The surface this nanobody covers on aconitate isomerase, a bacterial enzyme, is a patchwork of helices, strands and loops, where charged side chains sit among hydrophobic ones. All structures and outcomes here come from computer modelling, so the effects are plausible predictions that no experiment has checked.

Target sequence: MKMLLRSVRLVIWSMAFLALTSLASAAEINVVSSGGFAAAYKALAPEFEKATGNTLKSAWGPSMGDTHNAIPQRLERGEPIDVVIMVGNSLDKLVKEGKVDPSSTVLLARSKIALAVRAGAPAPDIATVDALKQTMLKAKSIAYSDSASGTYIAKVMIPKLGLADALKDKARMIPAEPVGKVVARGEAEIGFQQLSELKPVEGILIVGLIPDAVQEVTLFSAGVVKGAKNPEGAKALLKYLASPQSAKVIDDTGLEAANH

Starting nanobody: QVQLQESGGGLVQAGGSLRLSCAASGTLDSDYIRGWYRQAPGKERELVAGIRSNGRTVYADSVKGRFTISRDNAKNTVYLQMNSLKPEDTAVYYCAVQNLLIRRGRPLPFYWGQGTQVTVSS

Structure prediction before any mutation:
């Protein structure tokens, strides 16, 4: 009689433990986001995980280019990814290549480029195109991103302003690091990046947006990867990120949410 | 729309102290930086101190350790405590708010007070 009661208790405990481990087997959603949406994503992720019971496994990388962490490179080598969050025109290329489900794509936010200096440094004038031009000419060093904002600064804005020769030896791309951290250390006098990527950085002053006449609005969009292991969880995440309830959180990171 | 009212300027001897106040009317956005700029005759307007909506502060190198920015959210007011004043601190001090949100069809708005004179005599 005592051995039977002990065996029944062990079985009940084992079944309860197995049931708890089965219920704790949460579905994972693998997400890769570009840096411009990263602050918004990090702010929104905990409530999504709590509300749905899904686990978000997150990685970061630029929307374009050939670096190891770039979203197109991750997909080409077959990394297990359910959701990509990236610059809209790069997402469109992945859709055309058959790598992202075209019915899943959604615009999340609009983004603008800002200029920062080290906190404690004098703030330069950037209110007009001419003021920005003079500020760039006077700066000892200039940093820009390895992504959409830096590509625009280096390949479009600088040449359009006639500054290519003047800035040749003092303007540089910052690989794999937030531009604001380089500026905060004093390793560049001024830095350009998306406002959303500058705002989380300590030790800088955001001087303002660059003037509208030389501004580039960047779209951040998301999509479900073809062959996603958790397509239903991925779709739920996209619906949440694009919802009006997420809009204030997205705005607070220095983006303009697409759906208010 | 935000309106800003400065007070507390005046004439003071070198080594003395002043406290500036800036009351805001209207509704501030959820993310902003409030603070003071100053402009001496013949010079460009420069940041003196700022306090962000999350409470983080920034100071110009020239005022670090001498000036302290603080706020009272209930009164919608920021303060600049200016100690160990020098003749070089003589300027018009402008209260300012920079909105750090992008909204559809709106730039990052910058709002200015009318300014208050601070004069430090030697």
């Amino acid at each position: 009689m005592k051995m039977l009661l002990r065996s029944v208790r062990l079985v009940i405990w084992s079944m309860a433990f197995l049931a708890l481990t089965s219920l704790a087997s949460a579905a994972e959603i693998n997400v890769v986001s570009s840096g411009g949406f990263a602050a918004a994503y990090k702010a929104l992720a905990p409530e999504f995980e709590k509300a749905t019971g899904n686990t978000l496994k997150s990685a970061w990388g630029p929307s374009m280019g050939d670096t190891h962490n770039a979203i197109p490179q991750r997909l080409e080598r077959g990394e297990p990814i359910d959701v990509v969050i990236m610059v809209g025109n790069s997402l469109d290329k992945l859709v055309k290549e058959g790598k992202v489900d075209p019915s899943s794509t959604v615009l999340l936010a609009r983004s603008k480029i800002a200029l920062a200096v080290r906190a404690g440094a004098p703030a330069p004038d950037i209110a007009t195109v001419d003021a920005l031009k003079q500020t760039m000419l006077k700066a000892k060093s200039i940093a820009y991103s390895d992504s959409a904002s830096g590509t625009y600064i280096a390949k479009v804005m600088i040449p359009k302003l006639g500054l290519a020769d003047a800035l040749k030896d003092k303007a540089r791309m910052i690989p794999a690091e937030p531009v604001g951290k380089v500026v905060a250390r004093g390793e560049a006098e001024i830095g350009f990046q998306q406002l959303s990527e500058l705002k989380p950085v300590e030790g800088i002053l955001i001087v303002g947006l660059i003037p509208d006449a030389v501004q580039e609005v960047t779209l951040f969009s998301a999509g479900v990867v073809k062959g996603a292991k958790n397509p239903e969880g991925a779709k739920a995440l996209l619906k949440y990120l694009a919802s009006p309830q997420s809009a204030k959180v997205i705005d607070d990171t220095g983006l303009e949410a697409a759906n208010h | 729309q935000v309106q800003l009212q400065e007070s507390g300027g005046g004439l003071v001897q070198a080594g003395g102290s002043l406290r500036l106040s800036c009351a805001a009317s209207g509704t501030l956005d959820s993310d902003y930086i409030r603070g003071w700029y100053r402009q001496a005759p013949g010079k460009e307007r420069e940041l003196v101190a700022g306090i962000r909506s999350n409470g983080r502060t920034v100071y110009a190198d020239s005022v670090k350790g001498r000036f302290t920015i603080s706020r009272d959210n209930a009164k919608n007011t920021v303060y600049l405590q200016m100690n160990s004043l020098k003749p070089e601190d003589t300027a018009v001090y402008y209260c300012a708010v920079q909105n750090l949100l992008i909204r559809r069809g709106r730039p990052l708005p910058f709002y200015w007070g009318q300014g208050t004179q601070v004069t430090v005599s030697s």

Residues are numbered sequentially along each chain, without an antibody numbering scheme. Every mutation is in the nanobody, and each step is compared with the running best.

## Step 1: L101V

Q: What does shortening a CDR3 side chain with L101V do?

A: The predicted effect is positive. L101 rests against target D252, while V101 rests against D251. Binder I102 gains target L209 but loses K112, G105 gains a backbone hydrogen bond to target E256, and R52 stops leaning on target K199. The smaller side chain may let the loop settle more favorably. V101 is carried forward.

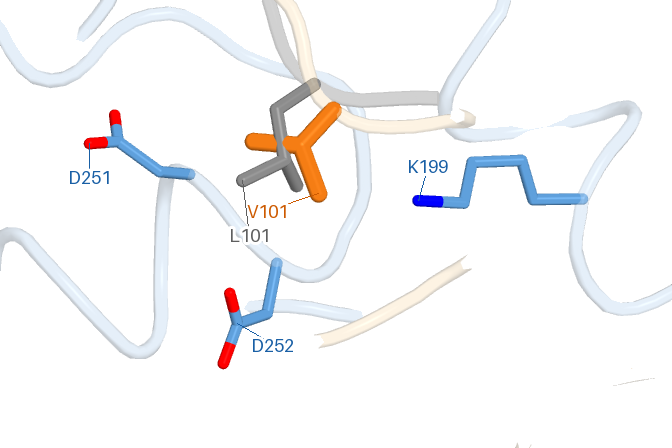
L101V beside target K199, D251 and D252; in the close-ups, old side chains are gray, new ones orange and target residues blue. Each close-up shows one of several predicted models, with close polar atoms joined by dashes; the text counts only contacts that most of the models share.

## Step 2: R56K, N99D, V101S

Q: How do R56K in CDR2 and N99D and V101S in CDR3 fare together?

A: Their predicted effect is negative. K56 preserves the salt bridge to target E202, and position 99 has no stable contact either way. S101 gives up target D251 and only grazes K199 and D252. Binder I102 loses target L209, while Q98 and R104 lose hydrogen bonds. A looser CDR3 could be responsible.

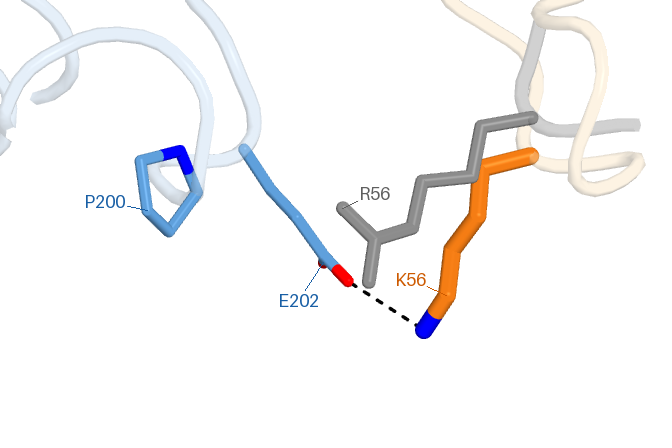
R56K with target P200 and E202.

## Step 3: L100E, V101N, I102N

Q: What if CDR3 turns more polar through L100E, V101N and I102N?

A: The predicted effect is strongly negative, and the model cannot place the binder reliably. In the running best, L100's backbone bonds to target K199, V101 meets D251, and I102 lies against L195, L209 and E256. Losing three adjacent hydrophobic side chains probably removes useful packing.

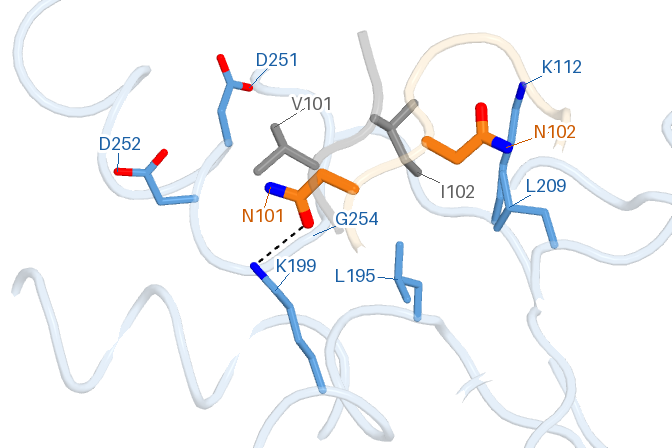
I102N and V101N with target residues including L195, L209 and D251.

## Step 4: S30N, I102V, L108F

Q: Does the interface accept S30N in CDR1 alongside I102V and L108F in CDR3?

A: The combination has a large negative predicted effect, leaving the binder's position uncertain. Beforehand, S30 hydrogen-bonds to target D252, and I102 and L108 share target L195 and L209. Shrinking one while enlarging the other may spoil that fit, though N30 could also contribute.

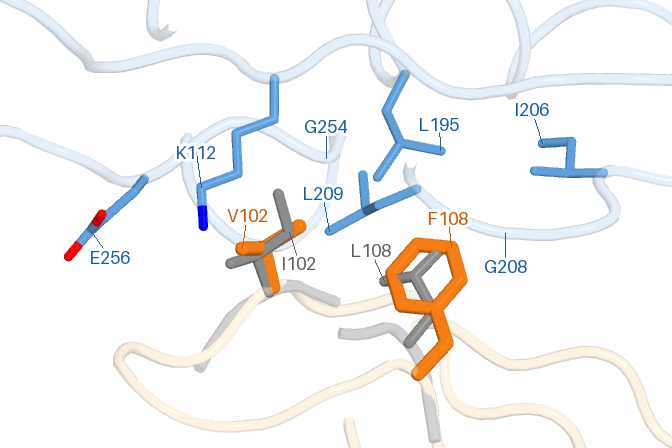
I102V and L108F around target L195, L209 and E256.

## Step 5: R52K

Q: Can lysine stand in for arginine in CDR2, as R52K?

A: The predicted effect is sharply negative. R52 hydrogen-bonds to the backbone of target K199, despite their like charges, whereas K52 scarcely reaches that residue. Binder Q98, I102 and R104 also lose contacts. Since charge is preserved, arginine's reach and hydrogen-bonding geometry probably matter.

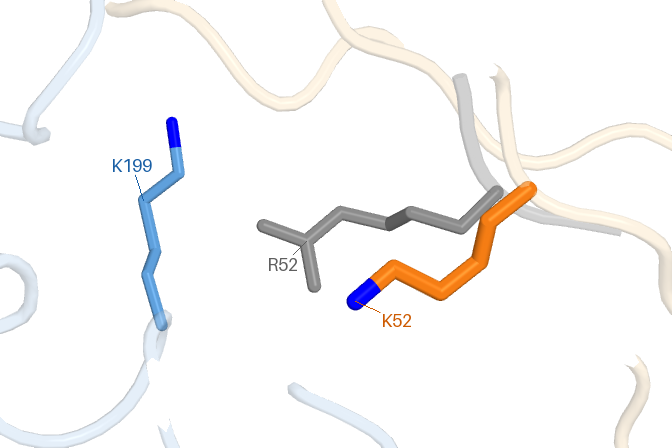
R52K next to target K199.

## Step 6: D31R, R103G, L108R

Q: What follows from D31R in CDR1 with R103G and L108R in CDR3?

A: The predicted effect is heavily negative, with no dependable docking. D31 has a salt bridge to target K199, R103 brushes E256, and L108 covers L195 and L209. The new arginines could repel that lysine and force a charge onto the leucines, but their effects cannot be separated.

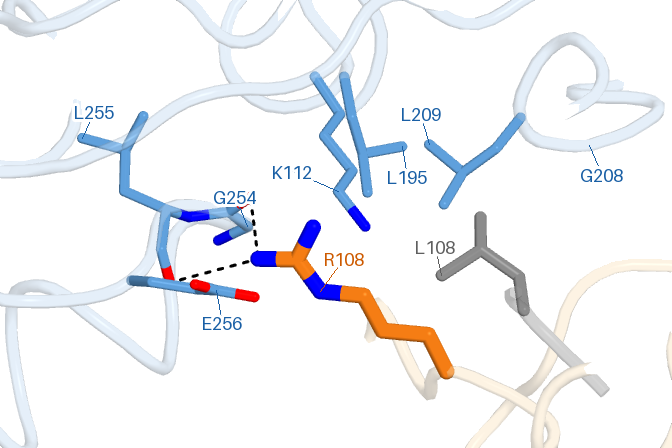
L108R near target L195, G208 and L209.

## Step 7: R52S, L100D, L108G

Q: How does the binder respond to the smaller residues of R52S, L100D and L108G?

A: Together they have a strongly negative predicted effect, and no clear binding arrangement emerges. R52 and L100 both hydrogen-bond to target K199 in the running best. Serine likely falls short of it, while glycine has no side chain to replace L108 against target L195 and L209.

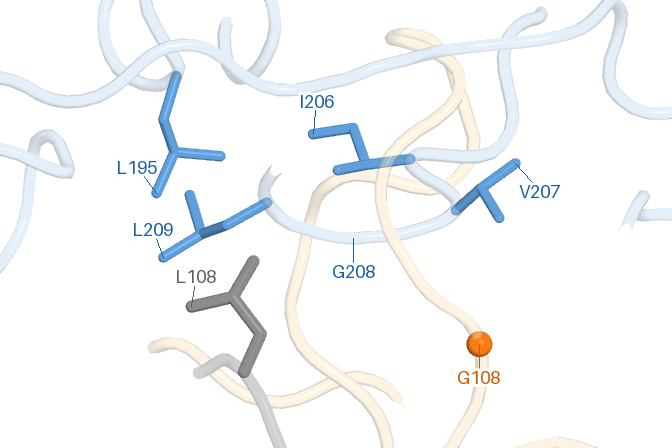
L108G, laid onto the earlier design's pose, with target L195, I206 and L209.

## Step 8: R52Y

Q: What about an aromatic ring in CDR2, with R52Y?

A: The predicted effect is very negative, and the binder's placement becomes unreliable. Tyrosine can donate a hydrogen bond, but its rigid ring probably cannot reproduce R52's approach to the backbone of target K199.

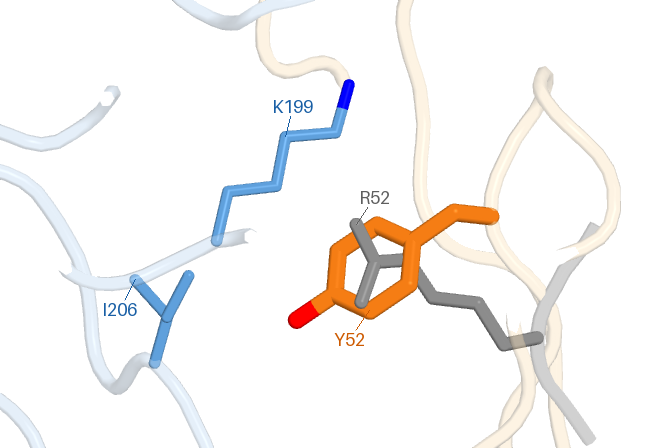
R52Y beside target K199 and I206.

## Step 9: D31S, N99D, P107T

Q: What comes of combining D31S in CDR1 with N99D and P107T in CDR3?

A: Here the predicted effect is positive. D31's salt bridge to target K199 gives way to a hydrogen bond from S31, which also touches and bonds to target D252. Neutral serine may suit a spot between opposite charges. T107 sits against target L209, which P107 only skims, and D99 makes no lasting contact.

Binder L100 now leans on target K199, and I102 trades target L209 for K112 and L255, although Q98 loses its bond to target V207. The mutations share the credit, and all are carried forward.

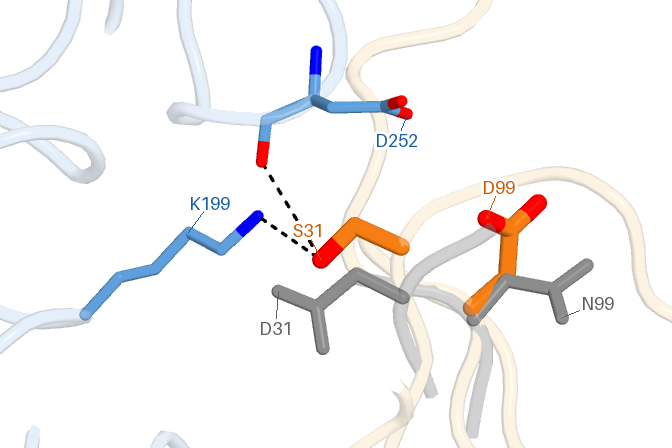
D31S and N99D with target K199 and D252.

## Step 10: P109R

Q: What happens with P109R alone in CDR3?

A: A large negative effect is predicted. Neither residue holds a steady target contact, yet the binder shifts. Y32 gains target I206 and R52 gains V201 and E202, while I102 loses L255 and T107 loses L209. The effect seems indirect, perhaps through loop shape in this particular sequence.

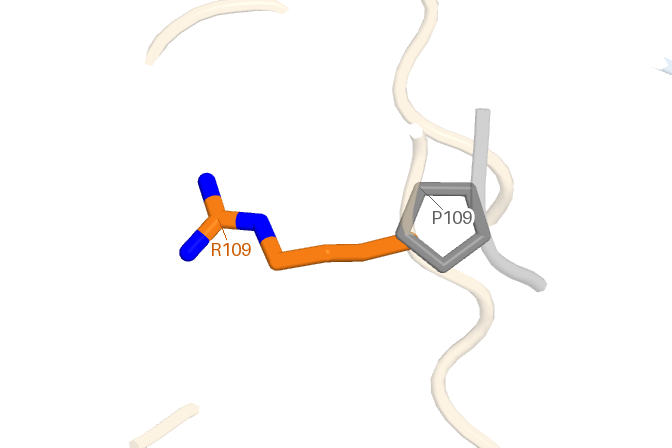
P109R, with no target residue close enough to draw.

## Step 11: L100F, R106N, F110W

Q: How does CDR3 handle L100F, R106N and F110W?

A: The predicted effect is strongly negative. F100 touches target K199 and I206 but lacks L100's backbone hydrogen bond to K199. Positions 106 and 110 stay marginal. Binder Q98 loses its bond to target I206, I102 loses L255, and T107 loses L209. The bulkier rings may displace the loop.

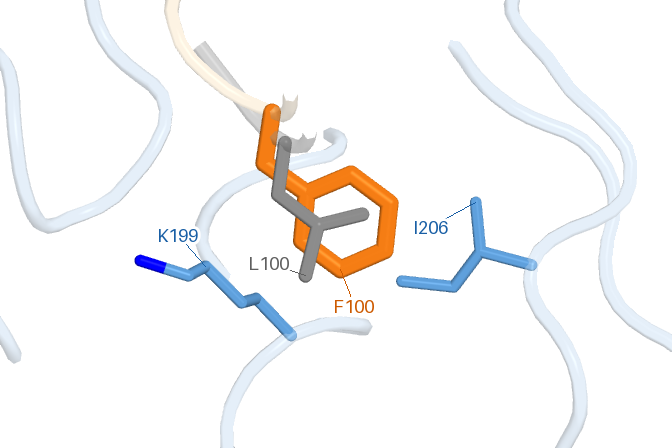
L100F against target K199 and I206.

## Step 12: R34M, R103K, P109R

Q: What results from R34M in CDR1 with R103K and P109R in CDR3?

A: The set has a positive predicted effect. Unlike R103, K103 settles against target D251, a suitably acidic neighbor. Positions 34 and 109 have no stable target contact before or after. Binder R56 gains a bond to target K199's backbone, I102 exchanges target L195 for L209, and T107 lets go of L209.

P109R is harmful alone, so its effect apparently depends on the accompanying mutations, in a way the contacts do not explain. All three are carried forward.

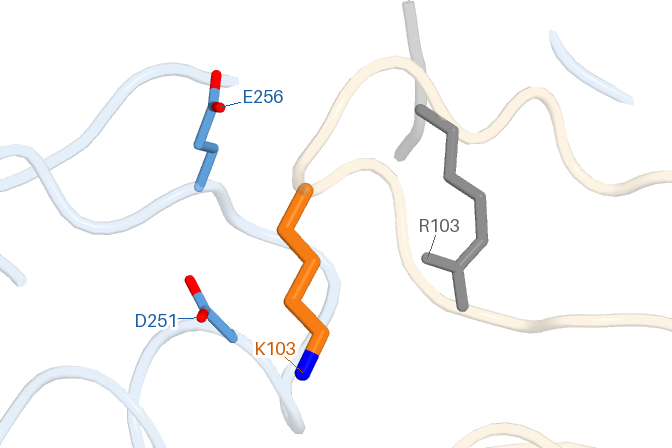
R103K with target D251 and E256, the old binder laid onto the new pose.

## Step 13: S31G

Q: What does removing a CDR1 side chain with S31G do?

A: Its predicted effect is severely negative, with no trustworthy placement of the binder. S31 hydrogen-bonds to target K199 and nestles against D252. Glycine lacks the hydroxyl and adds flexibility, either of which could undermine this contact.

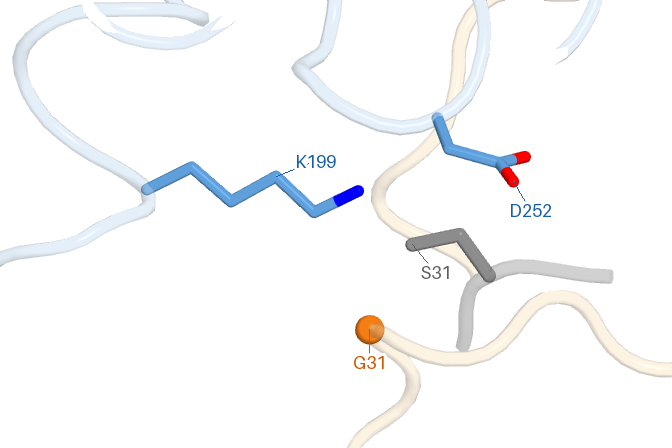
S31G near target K199 and D252.

## Step 14: S31K, R106K, F110L

Q: How do S31K in CDR1 and R106K and F110L in CDR3 work out?

A: The predicted effect is strongly negative, and the docking is unresolved. R106 and F110 make only glancing contacts beforehand. That puts suspicion, without proof, on K31, which replaces a hydrogen-bond partner of target K199 with a long side chain of like charge.

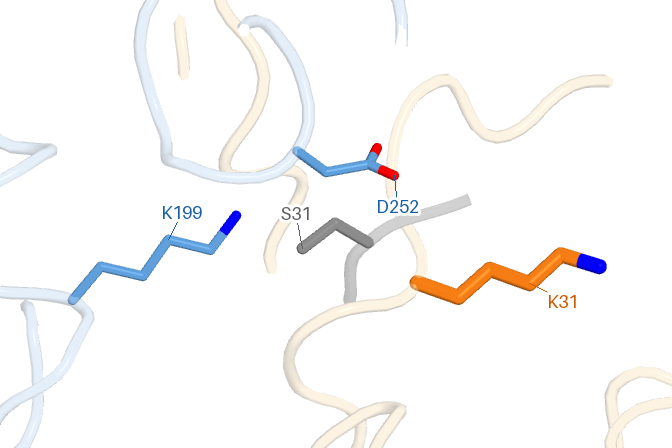
S31K with target K199 and D252.

## Step 15: R52K, K103I, F110V

Q: What if R52K in CDR2 joins K103I and F110V in CDR3?

A: The model predicts a large negative effect and finds no convincing arrangement. The mutations replace R52, which bonds to target K199, K103, which meets D251, and the peripheral F110. R52K is damaging alone in step 5, so it may account for much of this.

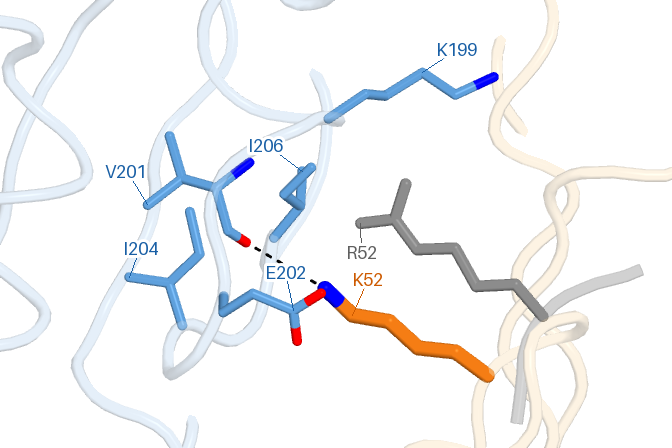
R52K among target residues including K199, E202 and I206.

## What the target wants

The overall best design comes from step 12 and carries D31S, R34M, N99D, L101V, R103K, P107T and P109R. It is predicted to be far better than the start, with a confidently modelled interface.

Final nanobody: QVQLQESGGGLVQAGGSLRLSCAASGTLDSSYIMGWYRQAPGKERELVAGIRSNGRTVYADSVKGRFTISRDNAKNTVYLQMNSLKPEDTAVYYCAVQDLVIKRGRTLRFYWGQGTQVTVSS

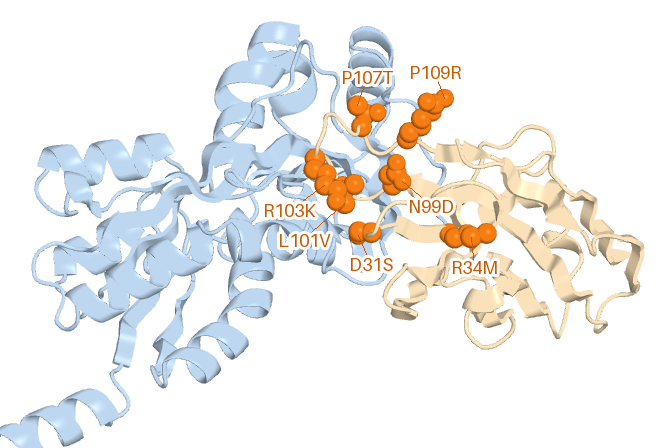
The final complex, with the target pale blue, the binder pale orange and side chains that differ from the start as orange spheres.

The predictions favor surrounding target K199 with hydrogen-bond partners: a small polar serine at binder position 31, arginine at 52, and the backbone of L100, with R56 also contributing. Single mutations give the clearest support for S31 and R52.

They also favor aliphatic side chains in CDR3: I102 against target K112, L209 and L255, L108 against L195 and L209, and valine over leucine at 101. At the acidic patch, binder S30 and S31 meet target D252, and K103 meets D251. The framework extends the interface, with binder L47 against target A119 and L205, and D61 salt-bridged to target R118.

The predictions argue against replacing R52, even with lysine, and against glycine at 31. On weaker evidence from combined mutations, they also disfavor positive charge at 31 and polar or aromatic replacements at 100, 102 and 108.